An aromatic tyrosine on a β-strand is the landmark of this site on endoribonuclease YbeY from the Patescibacteria group. Around it lie more strand residues, with helices alongside.

Target sequence: MIRVNNLTAKAINEDFLKRVAKIVLKGGKKPDMDLSIALVGQARIKELNKQYRGKNKATDVLSFKYDNNSGEVVICPQKTKMLPRVLVHGILHILGFTHPSASSGQANKMEKKEDFYLGKAMK

Starting design, a 73-residue minibinder: DAELRRLVFEAFRLYRSGEASPEELRRILLRIFRILMRKKVDSVGLLAEFAVDPARGFERLREIARAQGIDPD

The predicted pose of the binder on its target:
Amino acid sequence: MIRVNNLTAKAINEDFLKRVAKIVLKGGKKPDMDLSIALVGQARIKELNKQYRGKNKATDVLSFKYDNNSGEVVICPQKTKMLPRVLVHGILHILGFTHPSASSGQANKMEKKEDFYLGKAMK
Amino acid sequence: DAELRRLVFEAFRLYRSGEASPEELRRILLRIFRILMRKKVDSVGLLAEFAVDPARGFERLREIARAQGIDPD
């Protein structure tokens, strides 16, 4: 089950975000994952980031893996330049793809996965 | 609904007893999370909070429960 909860005043295409998430979860072999996608304001994501000292290095997205089949991605749409890409990144982190070595080659592979899933979603 | 009410009461009972296994409490909290997510209740970061500060997590769950017509006290 994928749920989008838009807690901001910004109009958001929730159905497209669900489609993006379904594509990434299917590609990651977790098609039945319970995923919460929460869109929050700047104050709220700043508080969450401070409380959990987010290691994602982005103040616009936080990812939480609750178990093998449950997770949450929290995004501040006001601080992101490309909401679908940030969503893909957050899901890939939950699926275990965000621990690259210090090598630039691993960072490139992460970007290629993001481009791949975005390309599938934009079709 | 009756399942949310039952799970909330069980979660608070286990917390107050102090003898709940972490696994049992986590399982109940995950079921509560799924119900709240389906109902589109604002539960953002709730489960993450339980992992860091259970007392604060239960304070927030109490507020959510009362907004749903459930008094766990």

All structures and binding effects here come from computation, not experiment.

That tyrosine is the target's Tyr66, and the binder starts with Phe33 and Leu47 against it. The binder's second helix lies across the strands, the following loop approaches target Leu7 and Arg44, and its third helix meets target Tyr52 and Phe64. Mutations always refer to the binder and are dropped unless I say they carry forward.

## Trial 1: Arg56Pro

Mutant Arg56Pro has greatly diminished predicted binding relative to the starting design. Arg56, in the fourth helix, only grazes target Gln51, yet the variant has no reliable docked position. Proline lacks a backbone NH and disrupts helices, so I suspect damage to the binder's fold.

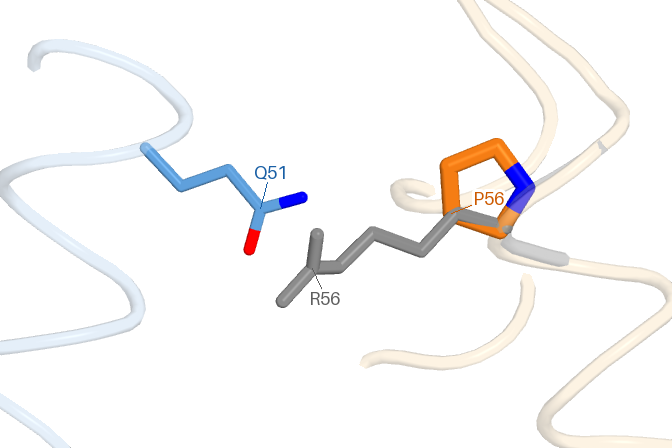
Arg56Pro near target Gln51, overlaid on the earlier pose, with the old side chain gray, the new one orange and target residues blue. Throughout, dashed lines are the polar contacts of just the one model drawn; only those that persist from model to model count as bonds in the text.

## Trial 2: Arg26His + Phe33Tyr + Ala48Glu

Predicted binding with Arg26His + Phe33Tyr + Ala48Glu worsens sharply, and the model cannot place the binder with confidence. Beforehand, Arg26 hydrogen-bonds to the backbone of target Tyr66, Phe33 rests on target Ser36 and Tyr66, and Ala48 sits against target Tyr52 and Phe64. A carboxylate among those rings looks costly, but histidine's shorter reach or the added hydroxyl could also matter.

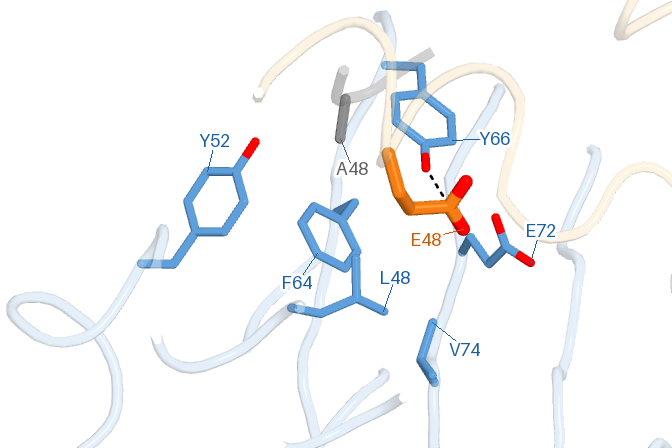
Ala48Glu with target Leu48, Tyr52, Phe64, Tyr66, Glu72 and Val74.

## Trial 3: Phe33Leu + Arg34Tyr + Ser43Ile

The binder bearing Phe33Leu + Arg34Tyr + Ser43Ile is predicted to engage the target far less tightly than the starting design, with no convincing pose. Leucine removes the ring facing target Tyr66, and tyrosine cannot reproduce Arg34's salt bridge to target Asp34. Ser43, in the loop, only brushes target Glu72. The three effects cannot be separated.

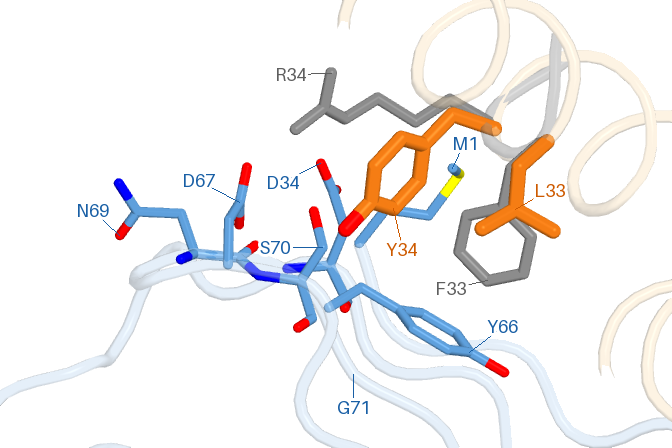
Arg34Tyr and Phe33Leu overlaid on the earlier pose, near target Asp34, Tyr66 and Ser70.

## Trial 4: Leu30Glu

Leu30Glu, compared with the starting design, produces much looser predicted binding and no dependable pose. Leu30, in the second helix, makes only glancing contact with target Tyr66, Asp67 and Ser70. Glutamate might repel that aspartate, or the leucine itself might be needed.

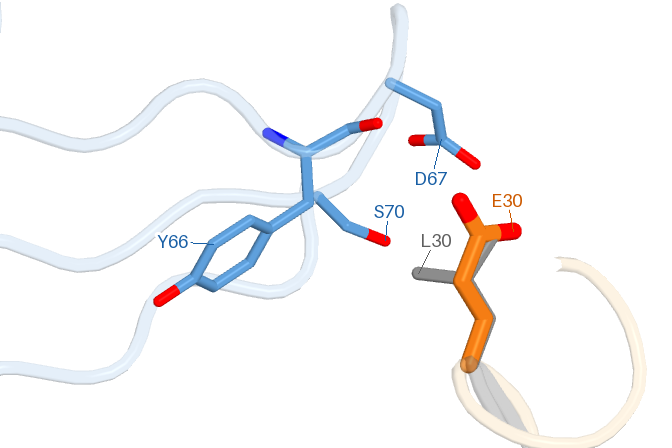
Leu30Glu overlaid on the earlier pose, beside target Tyr66, Asp67 and Ser70.

## Trial 5: Asp42Ala

Next is Asp42Ala, and the predicted call is enhanced binding. Asp42, in the loop, touches target Leu7 and forms a salt bridge with target Arg44. Alanine gives up the bridge but contacts target Asn5 as well as Leu7. Binder Met37 gains a backbone hydrogen bond to target Arg3 and packing against Leu35, while binder Arg34 loses its packing on target Asp34.

Closer seating on the strands may outweigh the lost charge pair here. Asp42Ala carries forward into the best design so far.

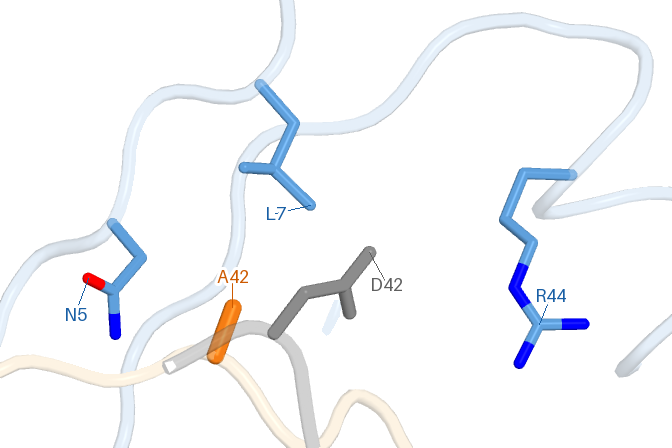
Asp42Ala with target Asn5, Leu7 and Arg44.

## Trial 6: Phe33Trp

Mutant Phe33Trp shows heavily diminished predicted binding. The larger ring keeps target Ser36 and Tyr66 and also reaches Asp34, Ser70 and Gly71. Elsewhere, binder Met37 leaves target Met1, Ala42 leaves target Asn5, and Gly45 loses its backbone hydrogen bond to target Glu72. In this background, the extra bulk seems to be accommodated at other contacts' expense.

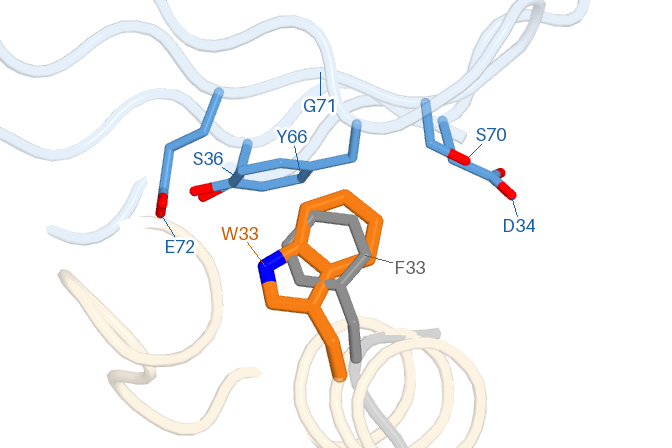
Phe33Trp among target Asp34, Ser36, Tyr66, Ser70, Gly71 and Glu72.

## Trial 7: Arg26Lys + Val41Ala + Ala42Asp

Predicted binding with Arg26Lys + Val41Ala + Ala42Asp holds about level. Lysine, also long and positive, keeps the hydrogen bond to the backbone of target Tyr66. Val41 only skims target Asn5, whereas Ala41 and neighbouring Lys40 both hydrogen-bond to it through their backbones. Asp42 regains the bridge to target Arg44 but drops the Asn5 contact, and Gly45 loses its bond to target Glu72. These changes may roughly cancel, and the Ala42 design stays.

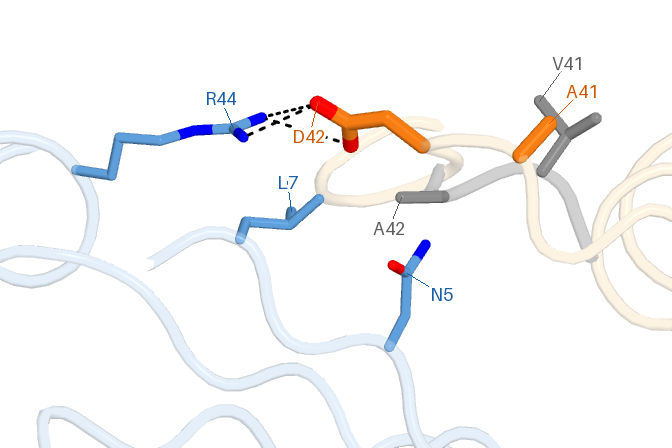
Ala42Asp and Val41Ala near target Asn5, Leu7 and Arg44.

## Trial 8: Leu30Lys + Met37Glu + Glu49Thr

The binder bearing Leu30Lys + Met37Glu + Glu49Thr is expected to bind far less tightly than the best design so far, and its placement is uncertain. Met37 normally spreads over target Met1, Arg3, Asp34, Leu35 and Ser36, so glutamate would trade a flexible hydrophobic chain for a charge beside Asp34. However, Leu30 is already known to be sensitive. Glu49 has only a marginal contact with target Gln51.

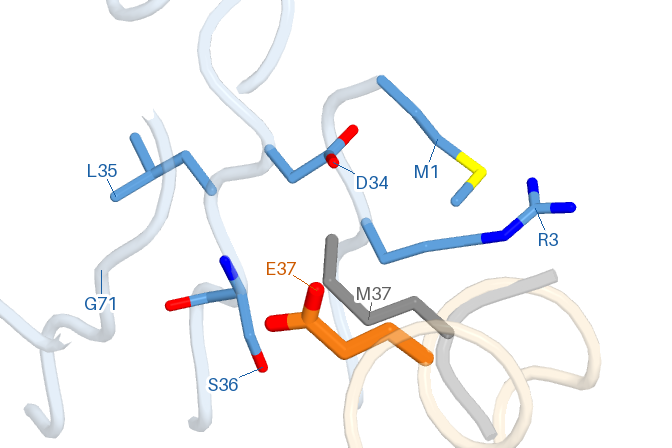
Met37Glu overlaid on the earlier pose, with target Met1, Arg3, Asp34, Leu35 and Ser36.

## Trial 9: Ala48Val

Ala48Val, set against the best design so far, gives much looser predicted binding and no trustworthy pose. Alanine's methyl group fits against target Tyr52 and Phe64. Valine is also nonpolar, so the likely problem is shape: its branched side chain needs more room and suits a helix less well.

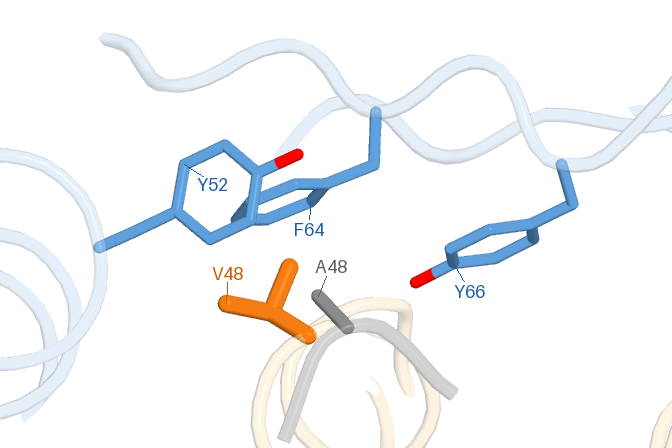
Ala48Val overlaid on the earlier pose, with target Tyr52, Phe64 and Tyr66.

## Trial 10: Lys40Gln

For Lys40Gln, the prediction is essentially no change in binding. Lys40, in the loop, lies along target Arg3 and pairs with target Glu14. Glutamine instead hydrogen-bonds to target Arg3, Asn5 and the backbone of Val4, while binder Arg60 gains contact with target Arg44. Neutral hydrogen bonds apparently can stand in for the salt bridge. Lys40 is retained.

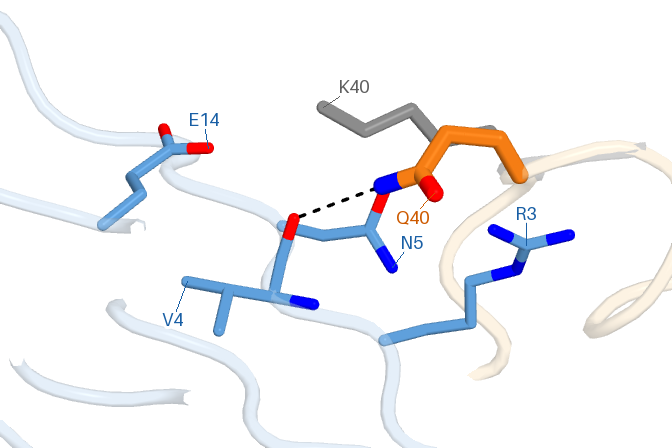
Lys40Gln with target Arg3, Val4, Asn5 and Glu14.

## Trial 11: Ala42Asn + Gly45Tyr + Arg56His

Mutant Ala42Asn + Gly45Tyr + Arg56His has greatly diminished predicted binding, and the binder shifts position. Asn42 leaves target Asn5 and Leu7 and merely brushes Arg3. Tyr45 hardly reaches target Glu72, to which glycine's backbone was hydrogen-bonded, and His56 grazes target Arg44 instead of Gln51.

Binder Leu47, Ala48 and Val52 find new contacts, but Lys40 loses its bridge to target Glu14. A bulky ring replacing the loop glycine could explain the shift, though it is not tested alone.

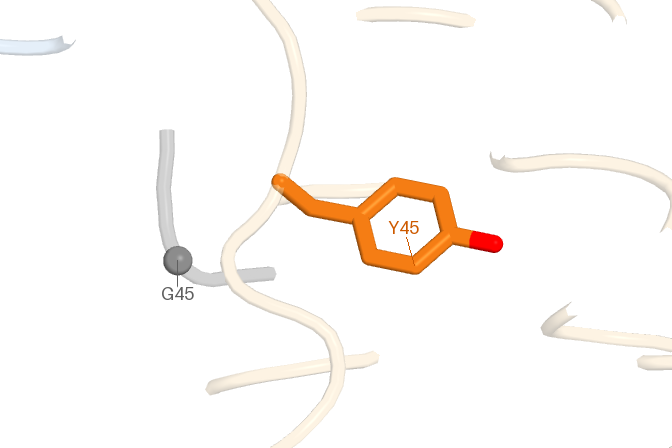
Gly45Tyr with the old binder overlaid on the new pose, where no target residue is near enough to draw.

## Trial 12: Met37Glu + Val44Tyr + Leu47Ile

Modelled binding with Met37Glu + Val44Tyr + Leu47Ile worsens severely, leaving no credible pose. Binder Val44 normally nestles against target Ala38, Val40 and Val74, with backbone hydrogen bonds to target Arg44 and Glu72. Tyrosine may be too big there, and isoleucine changes the shape Leu47 presents to target Tyr66. Met37Glu again replaces a broad packing residue, so the cause stays open.

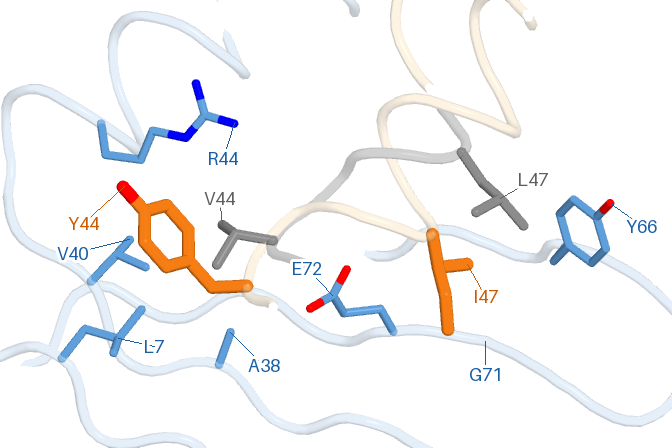
Val44Tyr and Leu47Ile near target Ala38, Val40, Arg44, Tyr66 and Glu72.

## Trial 13: Val44Trp + Ala48Asn + Val52Leu

The binder bearing Val44Trp + Ala48Asn + Val52Leu is computed to engage much less tightly than the best design so far. Trp44 lies on target Asn5 and Leu7, away from valine's hydrophobic patch. Asn48 keeps target Phe64 and hydrogen-bonds to Glu72, but loses Tyr52. Leu52 also leaves target Tyr52, for Gln51, while binder Phe33 picks up target Ser70. Together, the larger side chains seem to spoil a close fit.

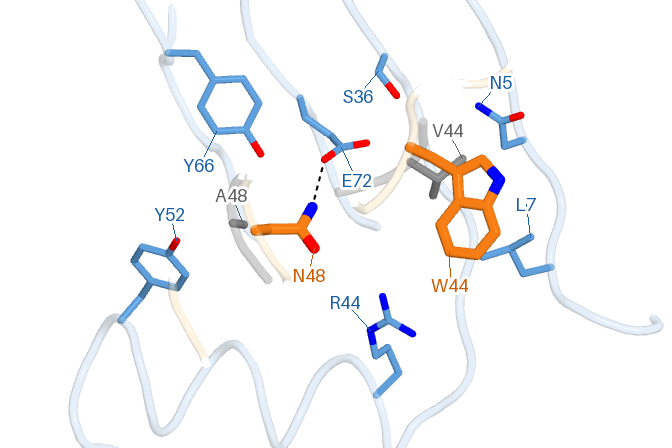
Val44Trp and Ala48Asn, with the old binder overlaid on the new pose, near target Asn5, Leu7, Tyr52 and Glu72.

## Trial 14: Leu30Arg

Leu30Arg yields far looser predicted binding than the best design so far, with no settled pose. Arginine could in principle pair with target Asp67, which leucine just touches. Since both charge signs fare badly, repulsion alone cannot explain this position.

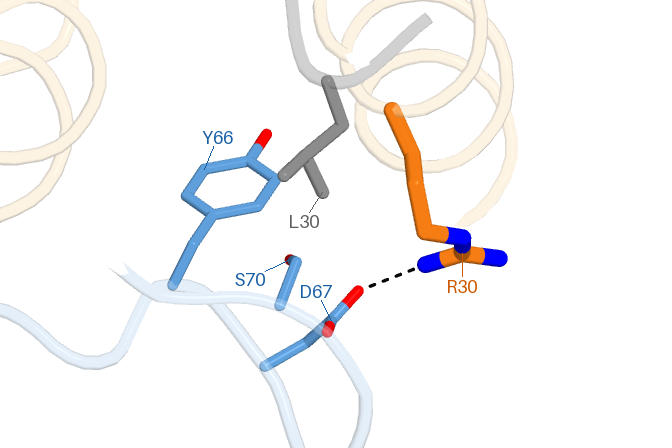
Leu30Arg beside target Tyr66, Asp67 and Ser70.

## Trial 15: Leu30Ala

On to Leu30Ala, where the predicted call is strongly reduced binding, again without a reliable pose. Alanine adds neither charge nor bulk, which points to the loss of leucine itself. Its light target contacts don't explain this sensitivity; it may support the binder's own packing.

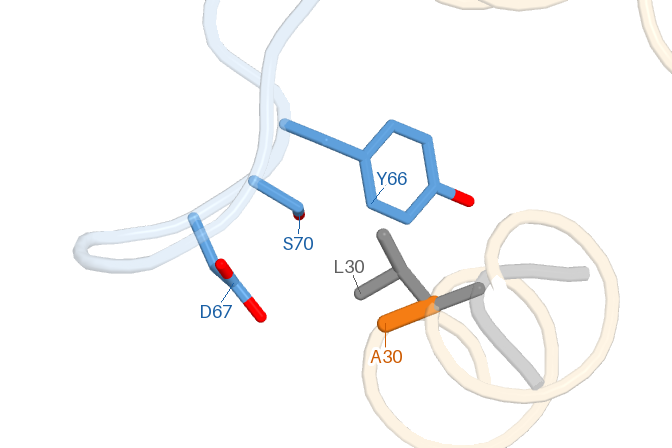
Leu30Ala beside target Tyr66, Asp67 and Ser70.

## Trial 16: Val52Pro

Mutant Val52Pro has sharply diminished predicted binding and cannot be docked confidently. Val52 provides a hydrophobic contact with target Tyr52. Proline probably distorts the third helix, which also presents Leu47 and Ala48 to the target.

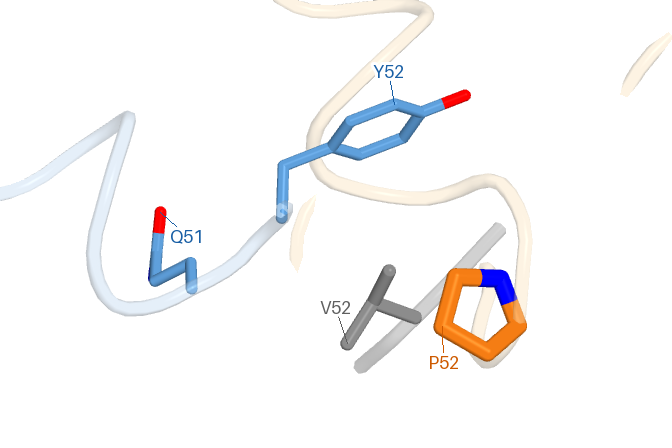
Val52Pro overlaid on the earlier pose, near target Gln51 and Tyr52.

## Trial 17: Phe33Trp + Lys39Arg + Ala42Asp

Predicted binding with Phe33Trp + Lys39Arg + Ala42Asp improves, and all three carry forward. Trp33 keeps target Ser36 and Tyr66 and adds Ser70 and Gly71, this time without packing on Asp34. Asp42 restores the bridge to target Arg44, and binder Lys40 gains a backbone hydrogen bond to target Asn5. The backbone bonds from binder Met37 to target Arg3 and from Gly45 to target Glu72 are lost.

Position 39 has no steady target contact as lysine or arginine. Since Phe33Trp alone fared badly in trial 6, its effect evidently depends on one or both companions, and the contacts don't establish how.

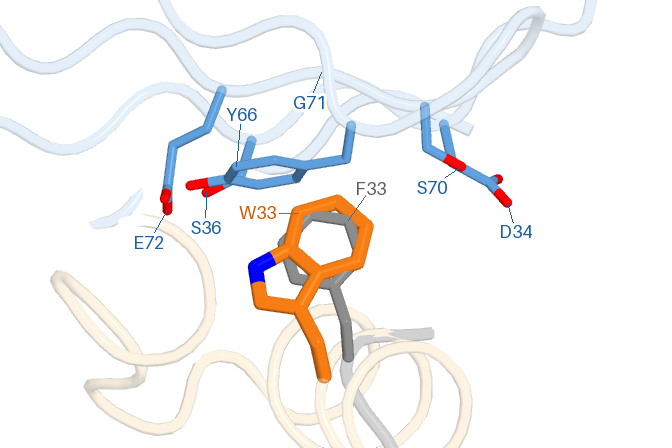
Phe33Trp with target Asp34, Ser36, Tyr66, Ser70, Gly71 and Glu72.

## What this target wants

The best design overall comes from trial 17 and is predicted to bind far better than the start, with a confidently modelled interface. Because position 42 has reverted to aspartate, only Phe33Trp + Lys39Arg distinguish it from the starting design.

Final sequence: DAELRRLVFEAFRLYRSGEASPEELRRILLRIWRILMRRKVDSVGLLAEFAVDPARGFERLREIARAQGIDPD

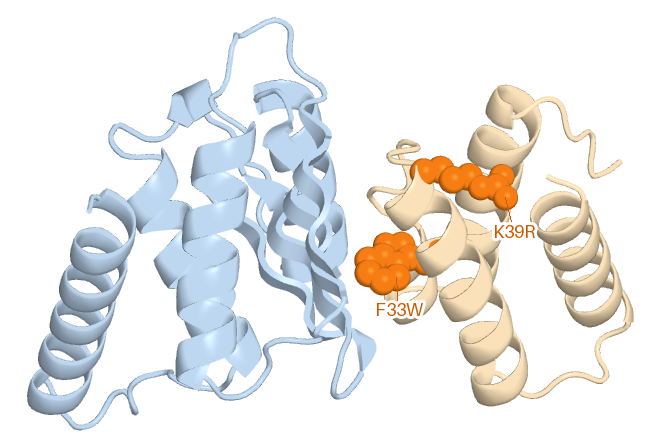
The final complex, with the target pale blue, the binder pale orange and side chains that differ from the start as orange spheres.

The predictions favor an aromatic residue at binder position 33 against target Tyr66, with leucines at 30 and 47 and methionine at 37 across the strands. Tryptophan at 33 is favored only in the company of Arg39 and Asp42. Compact nonpolar residues suit the rest: Val44 against target Val74, Ala48 against Phe64 and Val52 against Tyr52.

Among the polar contacts, they favor arginine or lysine at binder position 26 for the backbone of target Tyr66, and lysine or glutamine at 40 for target Arg3 to Asn5. Binder Arg34 pairs with target Asp34 and Asp67 in the final model. Position 42 takes alanine or aspartate, depending on the background.

The clearest things the predictions advise against are replacing Leu30, enlarging Ala48 and putting proline at helical positions 52 or 56. Glutamate at 37 and large rings at 44 or 45 also look unfavorable, though that evidence comes only from combined mutations.